The starting design was a 91-residue helical minibinder directed at a nucleotide-binding protein from Herbaspirillum, against which it laid its first and third helices. Both the structures and the binding changes described here were predicted by computation, not observed.

Target sequence: MAKVYISDTNIWIDFHHASLLNELFKLPFSLCCTEFVAFELDEPDLKPLIQLGLIIEPLSGEEIQQLEQLTQQHNNPSLADMSCYYLAKERQMPLLTGDGKLRTLAKNESVQVHGALWLLDQLVAHKVVLPNRAAAALQTMLDNNARLPAAECRIRFEHWN

Starting design: DEELERALRRLRDRFKFLLFRAFREFREGGVDDPEEAIKELEELADRFFSTDDFEVFDEEDREFMREEFEKLRRKFIRFYRLFKELEEEQQ

Predicted complex (target, then binder):
């Protein structure tokens, strides 16, 4: 049974910078985002992502009202990123984020959470990309100001180079 | 400076919630004409800008907000048309 992982805005931006968007959809699981995340994306373009297999999960009118109440309690993260946490919690879906506050919220609700490094690990493990390409992608993400834990990045560089 | 940025973020988020609720209502209520949906969104935006929430800001800040929210409205209309296009392709 294929799992569906819900991803925040920065995952899409990071993998766009690394030129690995096509490769993400070759993994043996599905990727989704909310309409709020989809609305925020200027690059990458949304339609090609949908054609690759991106699932855009709608929120009902009731869920939008509950999300609004939730965002009043939190100044960070953004509305779009909070929508992904909200849906991950409500539908018990694993969450893809690098944001520290989202990680804390998700863990308090027993929501499985992973980040960009985990996705790179998956691409290598499933032989979608070679290790040296994953290392180059990781370097490109860092060059584009991705916020990734330095020690964990060094481990990957050592293994993939 | 930080108080202004927080207020802008809150108003921007409220505007997005208004647009997404209206979008959900249009899809569920059978408003299929894109121009009719655009008119309704423009009327909702005008009512939003008429709220007391904007009275605390000076005219320069209110004009900046109007420009920012106009960009959001245009982006939302483009987003709405994309979803209508995708629905038609599935038929």
């Amino acid at each position: 049974m294929a799992k569906v992982y819900i991803s925040d805005t920065n995952i899409w931006i990071d993998f766009h910078h690394a030129s690995l968007l096509n490769e993400l959809f070759k993994l043996p699981f599905s990727l989704c985002c909310t309409e709020f995340v989809a609305f925020e994306l200027d690059e990458p373009d949304l339609k090609p992502l949908i054609q690759l297999g991106l699932i855009i999960e709608p929120l009902s009118g009731e869920e939008i009202q509950q999300l609004e109440q939730l965002t009043q309690q939190h100044n960070n993260p953004s509305l779009a990123d909070m929508s992904c946490y909200y849906l991950a919690k409500e539908r018990q879906m694993p969450l893809l984020t690098g944001d520290g506050k989202l990680r804390t919220l998700a863990k308090n609700e027993s929501v499985q959470v992973h980040g960009a490094l985990w996705l790179l690990d998956q691409l290598v493990a499933h032989k979608v990309v070679l290790p040296n390409r994953a290392a180059a992608a990781l370097q490109t993400m860092l060059d584009n100001n991705a916020r990734l834990p330095a020690a964990e990045c060094r481990i990957r560089f050592e293994h993939w180079n | 400076d930080e108080e202004l940025e927080r207020a802008l973020r809150r108003l921007r988020d409220r505007f997005k919630f208004l647009l997404f609720r209206a979008f959900r209502e249009f899809r569920e209520g059978g408003v299929d004409d894109p121009e009719e949906a655009i008119k309704e969104l423009e009327e909702l935006a005008d009512r939003f800008f008429s709220t007391d929430d904007f009275e605390v800001f000076d005219e320069e800040d209110r004009e900046f907000m109007r420009e920012e929210f106009e960009k959001l409205r245009r982006k939302f209309i483009r987003f709405y048309r994309l979803f209508k296009e995708l629905e038609e392709e599935q038929q």

On helix 1, F17 lay among target F36, I64, L67, E68 and L79, and F20 against target E35, F36 and F39. Around them, K16 formed a salt bridge to target E40, R21 to target E68, and R24 and R27 to target E35. Helix 3 surrounded target F39 with L72, K75, F76 and F79, then continued past target L46, K47 and I50. Each step mutated the binder and was compared with the parent sequence, the best design up to that point.

The first step introduced D13→Y, F17→V, K75→F and E89→Y, and predicted affinity decreased sharply. The complex could not be modelled reliably, so the new contacts were unknown. The mutations had removed the F17 ring and the charges that paired K75 with target D42 and E89 with target K47, any of which might have mattered.

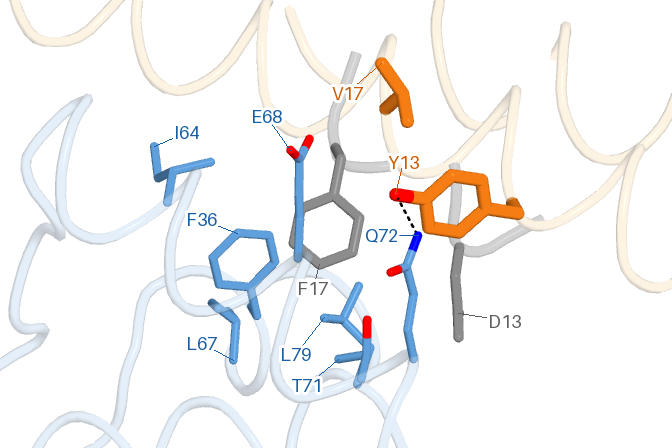
Binder mutations F17→V and D13→Y near target F36, I64, L67, E68 and L79, with old side chains in gray, new ones in orange and target residues in blue. Only one of the repeated predictions is pictured each time, with dashes for its possible hydrogen bonds; the description keeps to bonds found in a majority of the models.

The K16→F, R21→K, F76→W and E89→W variant was predicted to bind far worse. F16 exchanged the salt bridge to target E40 for contact with target F36 and F39, while W89 gave up the bridge to target K47 and only grazed target Q51. K21 still paired with target E68, and W76 still met target F39. Lost charge pairs or added bulk could have been responsible.

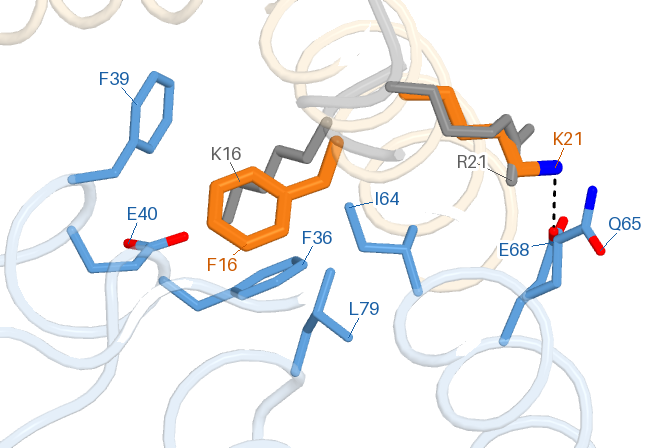
Binder mutations K16→F and R21→K beside target F36, F39, E40, I64 and E68.

Together, D13→R, R14→Y, L72→I and F79→I made the modelled interaction much weaker. The binder shifted, and neither R13 nor Y14 held the target. I72 scarcely reached target F39, and I79 kept target A38 and F39 but lost target E35 and L46. Helix 1 also lost contacts, suggesting that the shorter reach of helix 3 may have unsettled the whole fit.

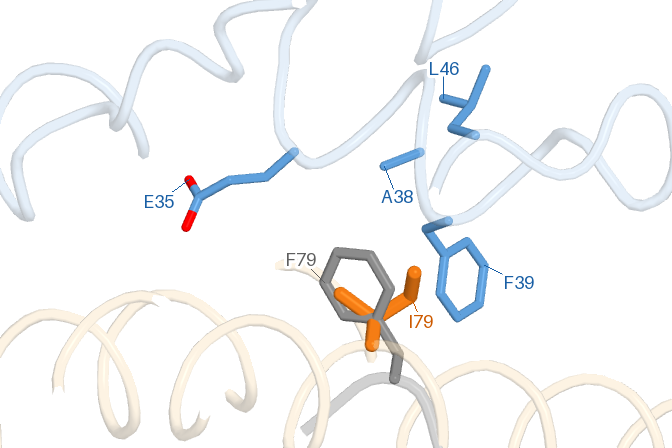
Binder mutation F79→I beside target E35, A38, F39 and L46.

The binder bearing R6→Y, F17→W, F76→V and E85→Y was predicted to underperform the parent sequence by a wide margin. W17 made no lasting contact where phenylalanine had been well surrounded, perhaps because the indole was too large. V76 stayed on target F39, Y85 replaced the salt bridge to target K47 with packing and a hydrogen bond to target Q51, and position 6 remained unengaged.

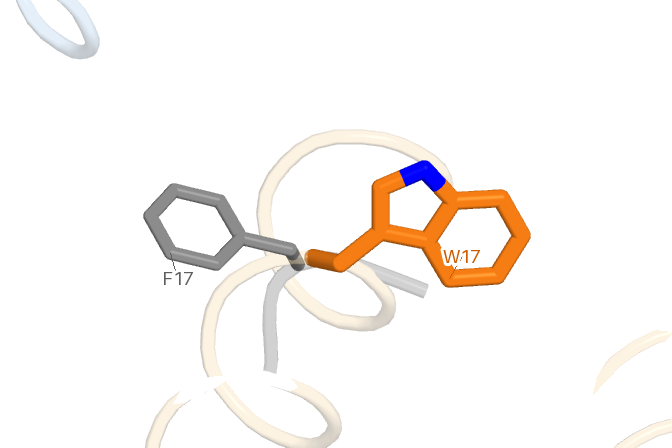
Binder mutation F17→W, with the old binder laid onto the new pose and no target residue close enough to be drawn.

If tested, the combination of F17→T, F20→V, R24→N and K75→W would be expected to come out behind the parent sequence. T17 hydrogen-bonded to target E68 but no longer reached target L67 or L79, and V20 retained the neighbours of F20. N24 reduced the salt bridge with target E35 to a hydrogen bond, and W75 lost the bridge to target D42. Thinner packing and fewer charge pairs offered a plausible explanation.

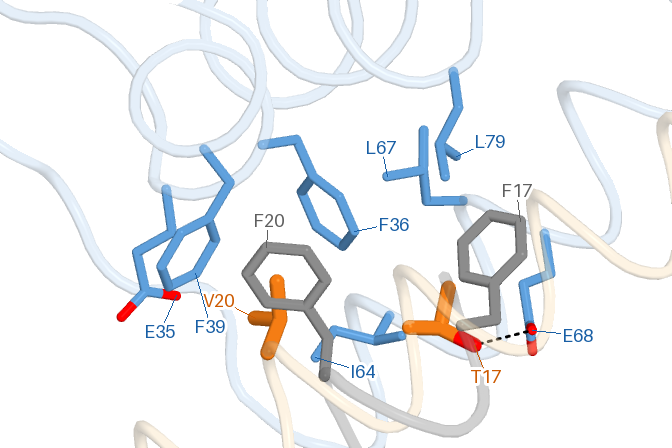
Binder mutations F17→T and F20→V beside target E35, F36, F39, I64 and E68.

With L72→M, K75→W, F76→M and E85→P, the binder lost much of its predicted affinity. M72 stayed against target F39, but M76 left it, and W75 lay on target A38 without the lysine's polar bonds. P85 abolished the salt bridge to target K47 and, lacking a backbone NH, may also have distorted helix 3.

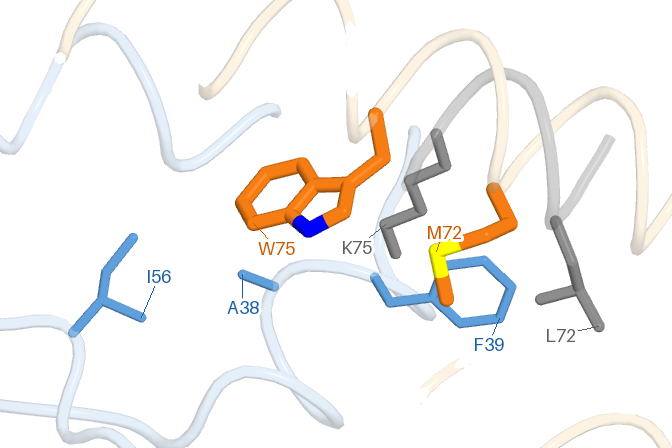
Binder mutations K75→W and L72→M near target A38 and F39, with the old binder laid onto the new pose.

The next step combined R9→K, K16→I, R21→Q and F83→M, and predicted affinity increased. I16 lay against target F36, F39 and L79, while binder R12 took over the salt bridge to target E40. F16 had reached the same hydrophobic patch without that replacement, so the advantage may have come from covering the patch while keeping the acid paired. Q21 traded the bridge to target E68 for contact with target I64 and a hydrogen bond to the backbone of target G61, and K9 and M83 changed little. No single mutation could be credited, and all four entered the parent sequence.

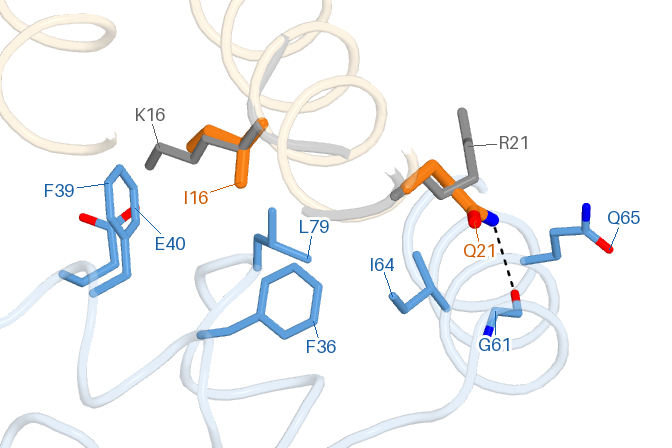
Binder mutations K16→I and R21→Q beside target F36, F39, E40, G61, I64 and L79.

The F20→L, L72→Y and E85→Y variant was expected to bind far worse than this new parent sequence. L20 kept target F36 but lost target E35 and F39, whereas Y72 remained on target F39. Y85 leaned on target K47 without a complementary charge, and the bridges from R12 to target E40 and R24 to target E35 disappeared. The ring at position 20 may have helped to seat its neighbours.

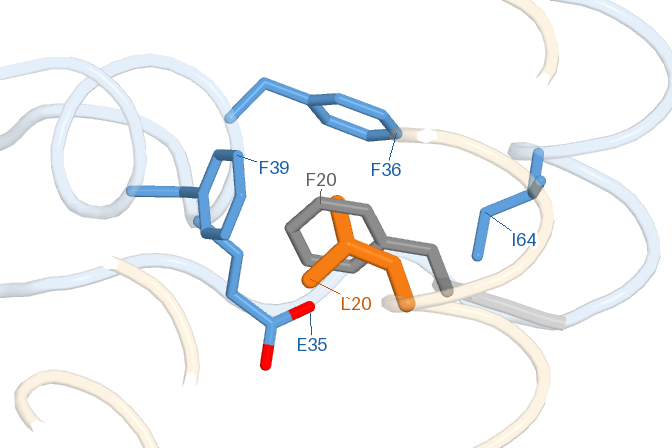
Binder mutation F20→L beside target E35, F36, F39 and I64.

Relative to the parent sequence, R12→H, F20→R, R24→P and E89→Q made the predicted interaction much weaker. R20 assumed the bonds to target E35 and the backbone of target L59 that P24 could not make, but abandoned target F36 and F39. H12 and Q89 gave up their salt bridges to target E40 and K47. The new charge pair apparently could not offset these losses and a proline within helix 1.

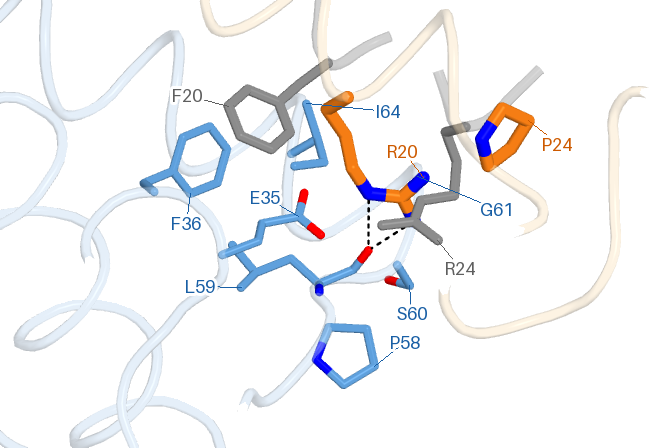
Binder mutations F20→R and R24→P beside target E35, F36, L59, S60 and I64.

The binder bearing I16→Y, E28→D and L82→M underperformed the parent sequence in the prediction. Y16 hydrogen-bonded to target E40 but lost target F36, M82 kept target L46 but lost target K47, and D28 fell short of target G61. R24 also released target E35 and L59. As with F16, an aromatic ring at position 16 accompanied a decline, although its share was unclear.

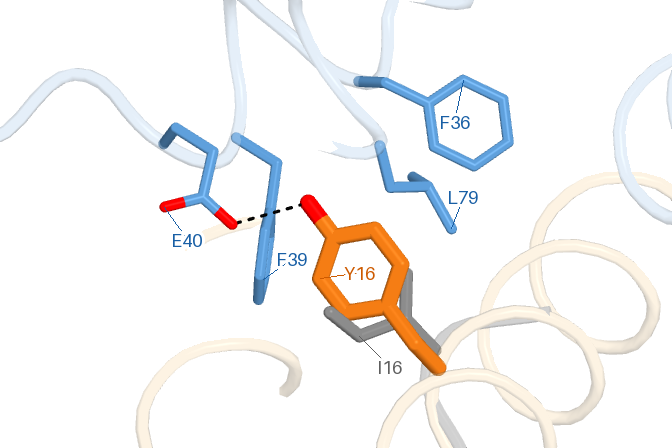
Binder mutation I16→Y beside target F36, F39, E40 and L79.

A binder carrying G29→E, T51→S and L82→F would be expected to come out ahead of the parent sequence if tested. F82 lay against target K47 and I50, where leucine had met target L46 and K47, and its broader ring plausibly covered more nonpolar surface. Positions 29 and 51 were away from the target, but replacing a helical glycine could have stabilized the binder, so the gain could not be assigned to F82 alone. All three mutations were carried forward.

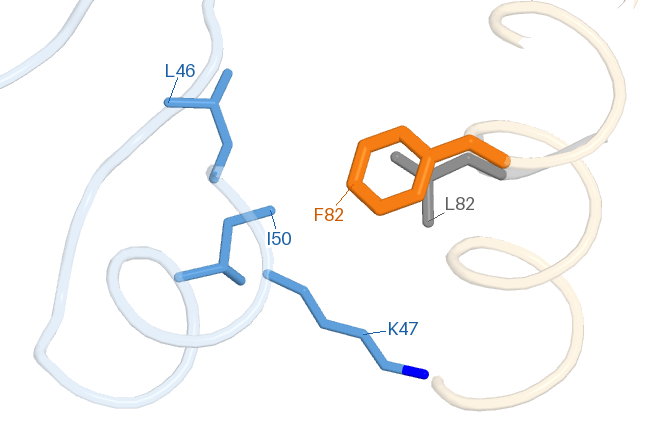
Binder mutation L82→F beside target L46, K47 and I50.

The F17→V, F76→V and F82→N variant suffered a large loss of predicted affinity. V17 retained only target I64 and E68, and the small, polar N82 left target K47 and I50, although V76 still touched target F39. Stripping hydrophobic surface from both helices was the likely cause.

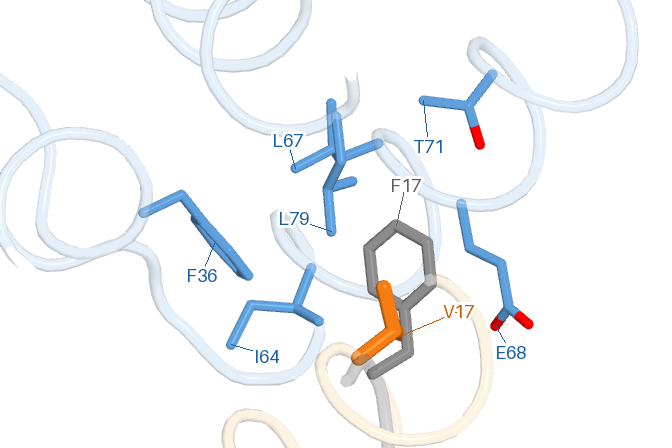
Binder mutation F17→V beside target F36, I64, L67, E68 and L79.

With R10→L, E35→D and L86→E on the binder, predicted affinity roughly matched that of the parent sequence, which was retained. Neither L10 nor D35 engaged the target. E86 preserved the leucine's contact with target I50 and added a salt bridge to target K47, but such pairs often contribute little when they must compete with water.

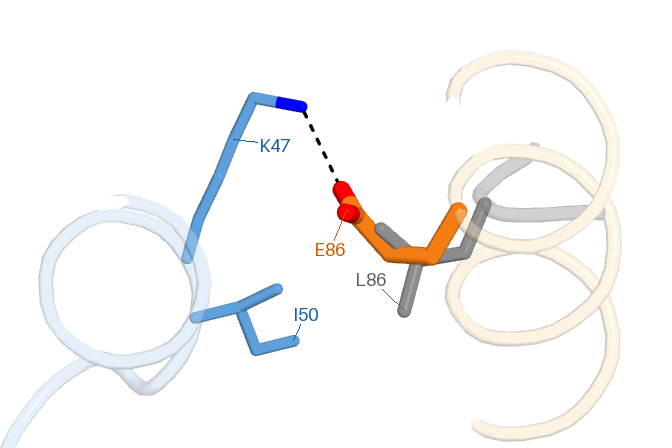
Binder mutation L86→E beside target K47 and I50.

The R6→N, I16→S, K75→R and F79→W variant was predicted to bind far worse. S16 lost target F36 and merely brushed target F39 and L79, W79 lost target A38, and R12 parted from target E40. R75 conserved the lysine's polar bonds and N6 stayed peripheral, which pointed to positions 16 and 79 as the likelier causes.

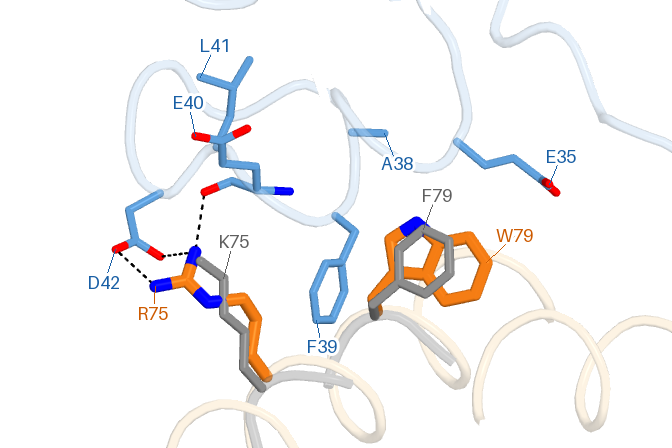
Binder mutations K75→R and F79→W beside target E35, A38, F39, E40 and D42.

The mutations F17→L, E59→P and L86→E left the modelled interaction neither clearly stronger nor weaker, and were not kept. L17 lost target I64 but still reached target F36, L67, E68 and L79, suggesting that leucine filled enough of the pocket. E86 again paired with target K47, and P59 lay away from the interface.

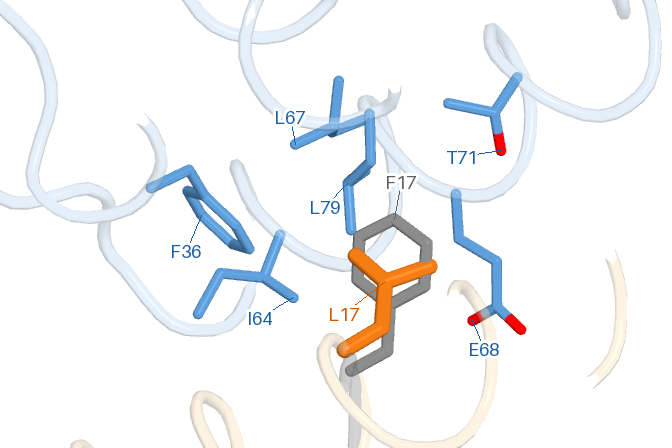
Binder mutation F17→L beside target F36, I64, L67, E68 and L79.

The binder bearing R12→Q, I16→L, F17→W and F79→W was predicted to fall far below the parent sequence. Q12 lost target E40, L16 kept only target F39, W17 kept only target I64 and E68, and W79 again missed target A38. Neither position 16 nor 17 now covered target F36 or L79, suggesting that shape mattered as well as hydrophobicity.

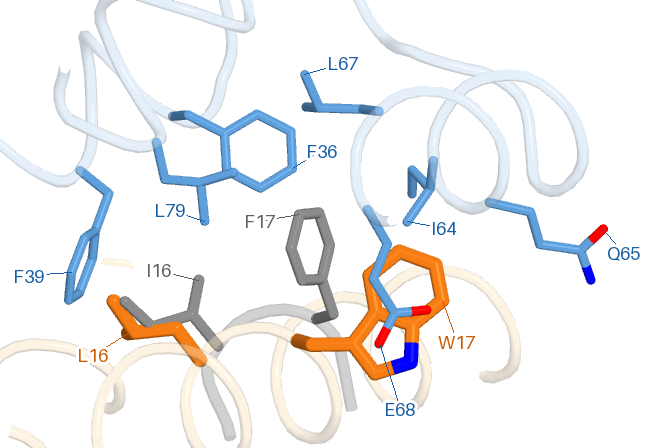
Binder mutations F17→W and I16→L beside target F36, F39, I64, E68 and L79.

If tested, D13→L, F17→K, Q21→S and L86→W would be expected to place the binder far behind the parent sequence. K17 touched only target E68, consistent with a charged group being ill suited to the largely nonpolar pocket. L13 left target L79, and S21 lost target G61 and I64. W86 extended from target I50 to I56, apparently without compensating.

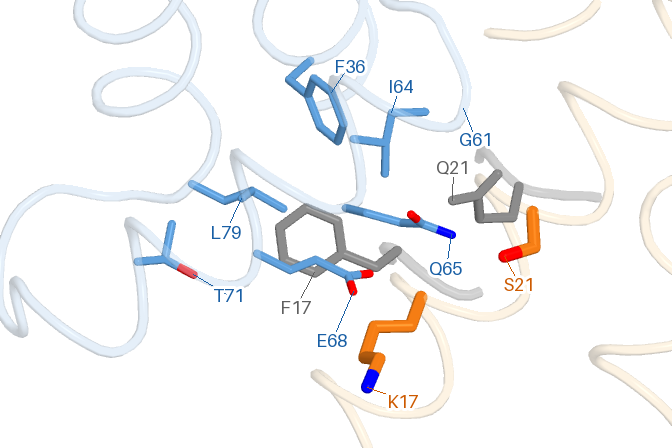
Binder mutations F17→K and Q21→S beside target F36, G61, I64, E68 and L79.

The best design overall therefore carried R9→K, K16→I, R21→Q, G29→E, T51→S, L82→F and F83→M. It was predicted to bind better than the starting design, with a confidently modelled interface.

Final design: DEELERALKRLRDRFIFLLFQAFREFREEGVDDPEEAIKELEELADRFFSSDDFEVFDEEDREFMREEFEKLRRKFIRFYRFMKELEEEQQ

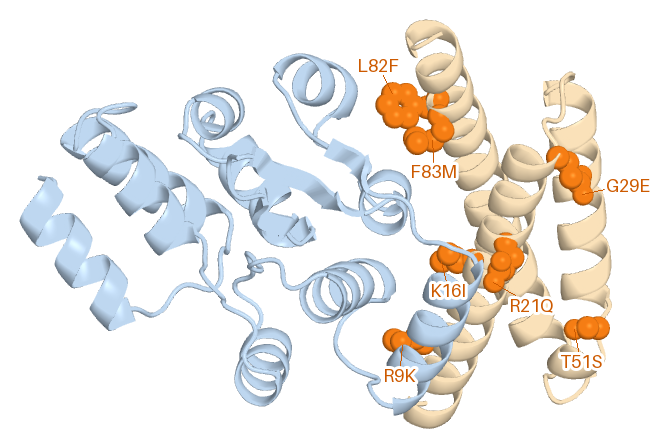
The whole final complex, with the target in pale blue, the binder in pale orange and side chains that differ from the start as orange spheres.

Although mutations were never assessed singly, the predictions favored well-fitted hydrophobic side chains over the target surface formed by F36, F39, I64, L67 and L79. On the binder, this meant isoleucine at 16, phenylalanine or leucine at 17, and phenylalanine at 20, 76 and 79, with L72 beside target F39 and F82 against target K47 and I50. Around this core, they favored R12, R27 and K75 facing target E40, E35 and D42, with R24 retained and Q21 reaching the backbone of target G61. Position 86 accepted leucine or glutamate. The predictions argued against tryptophan at 17, 75, 76 or 79, small or polar residues at 16, 17, 20 or 82, and proline within the contacting stretches of either helix.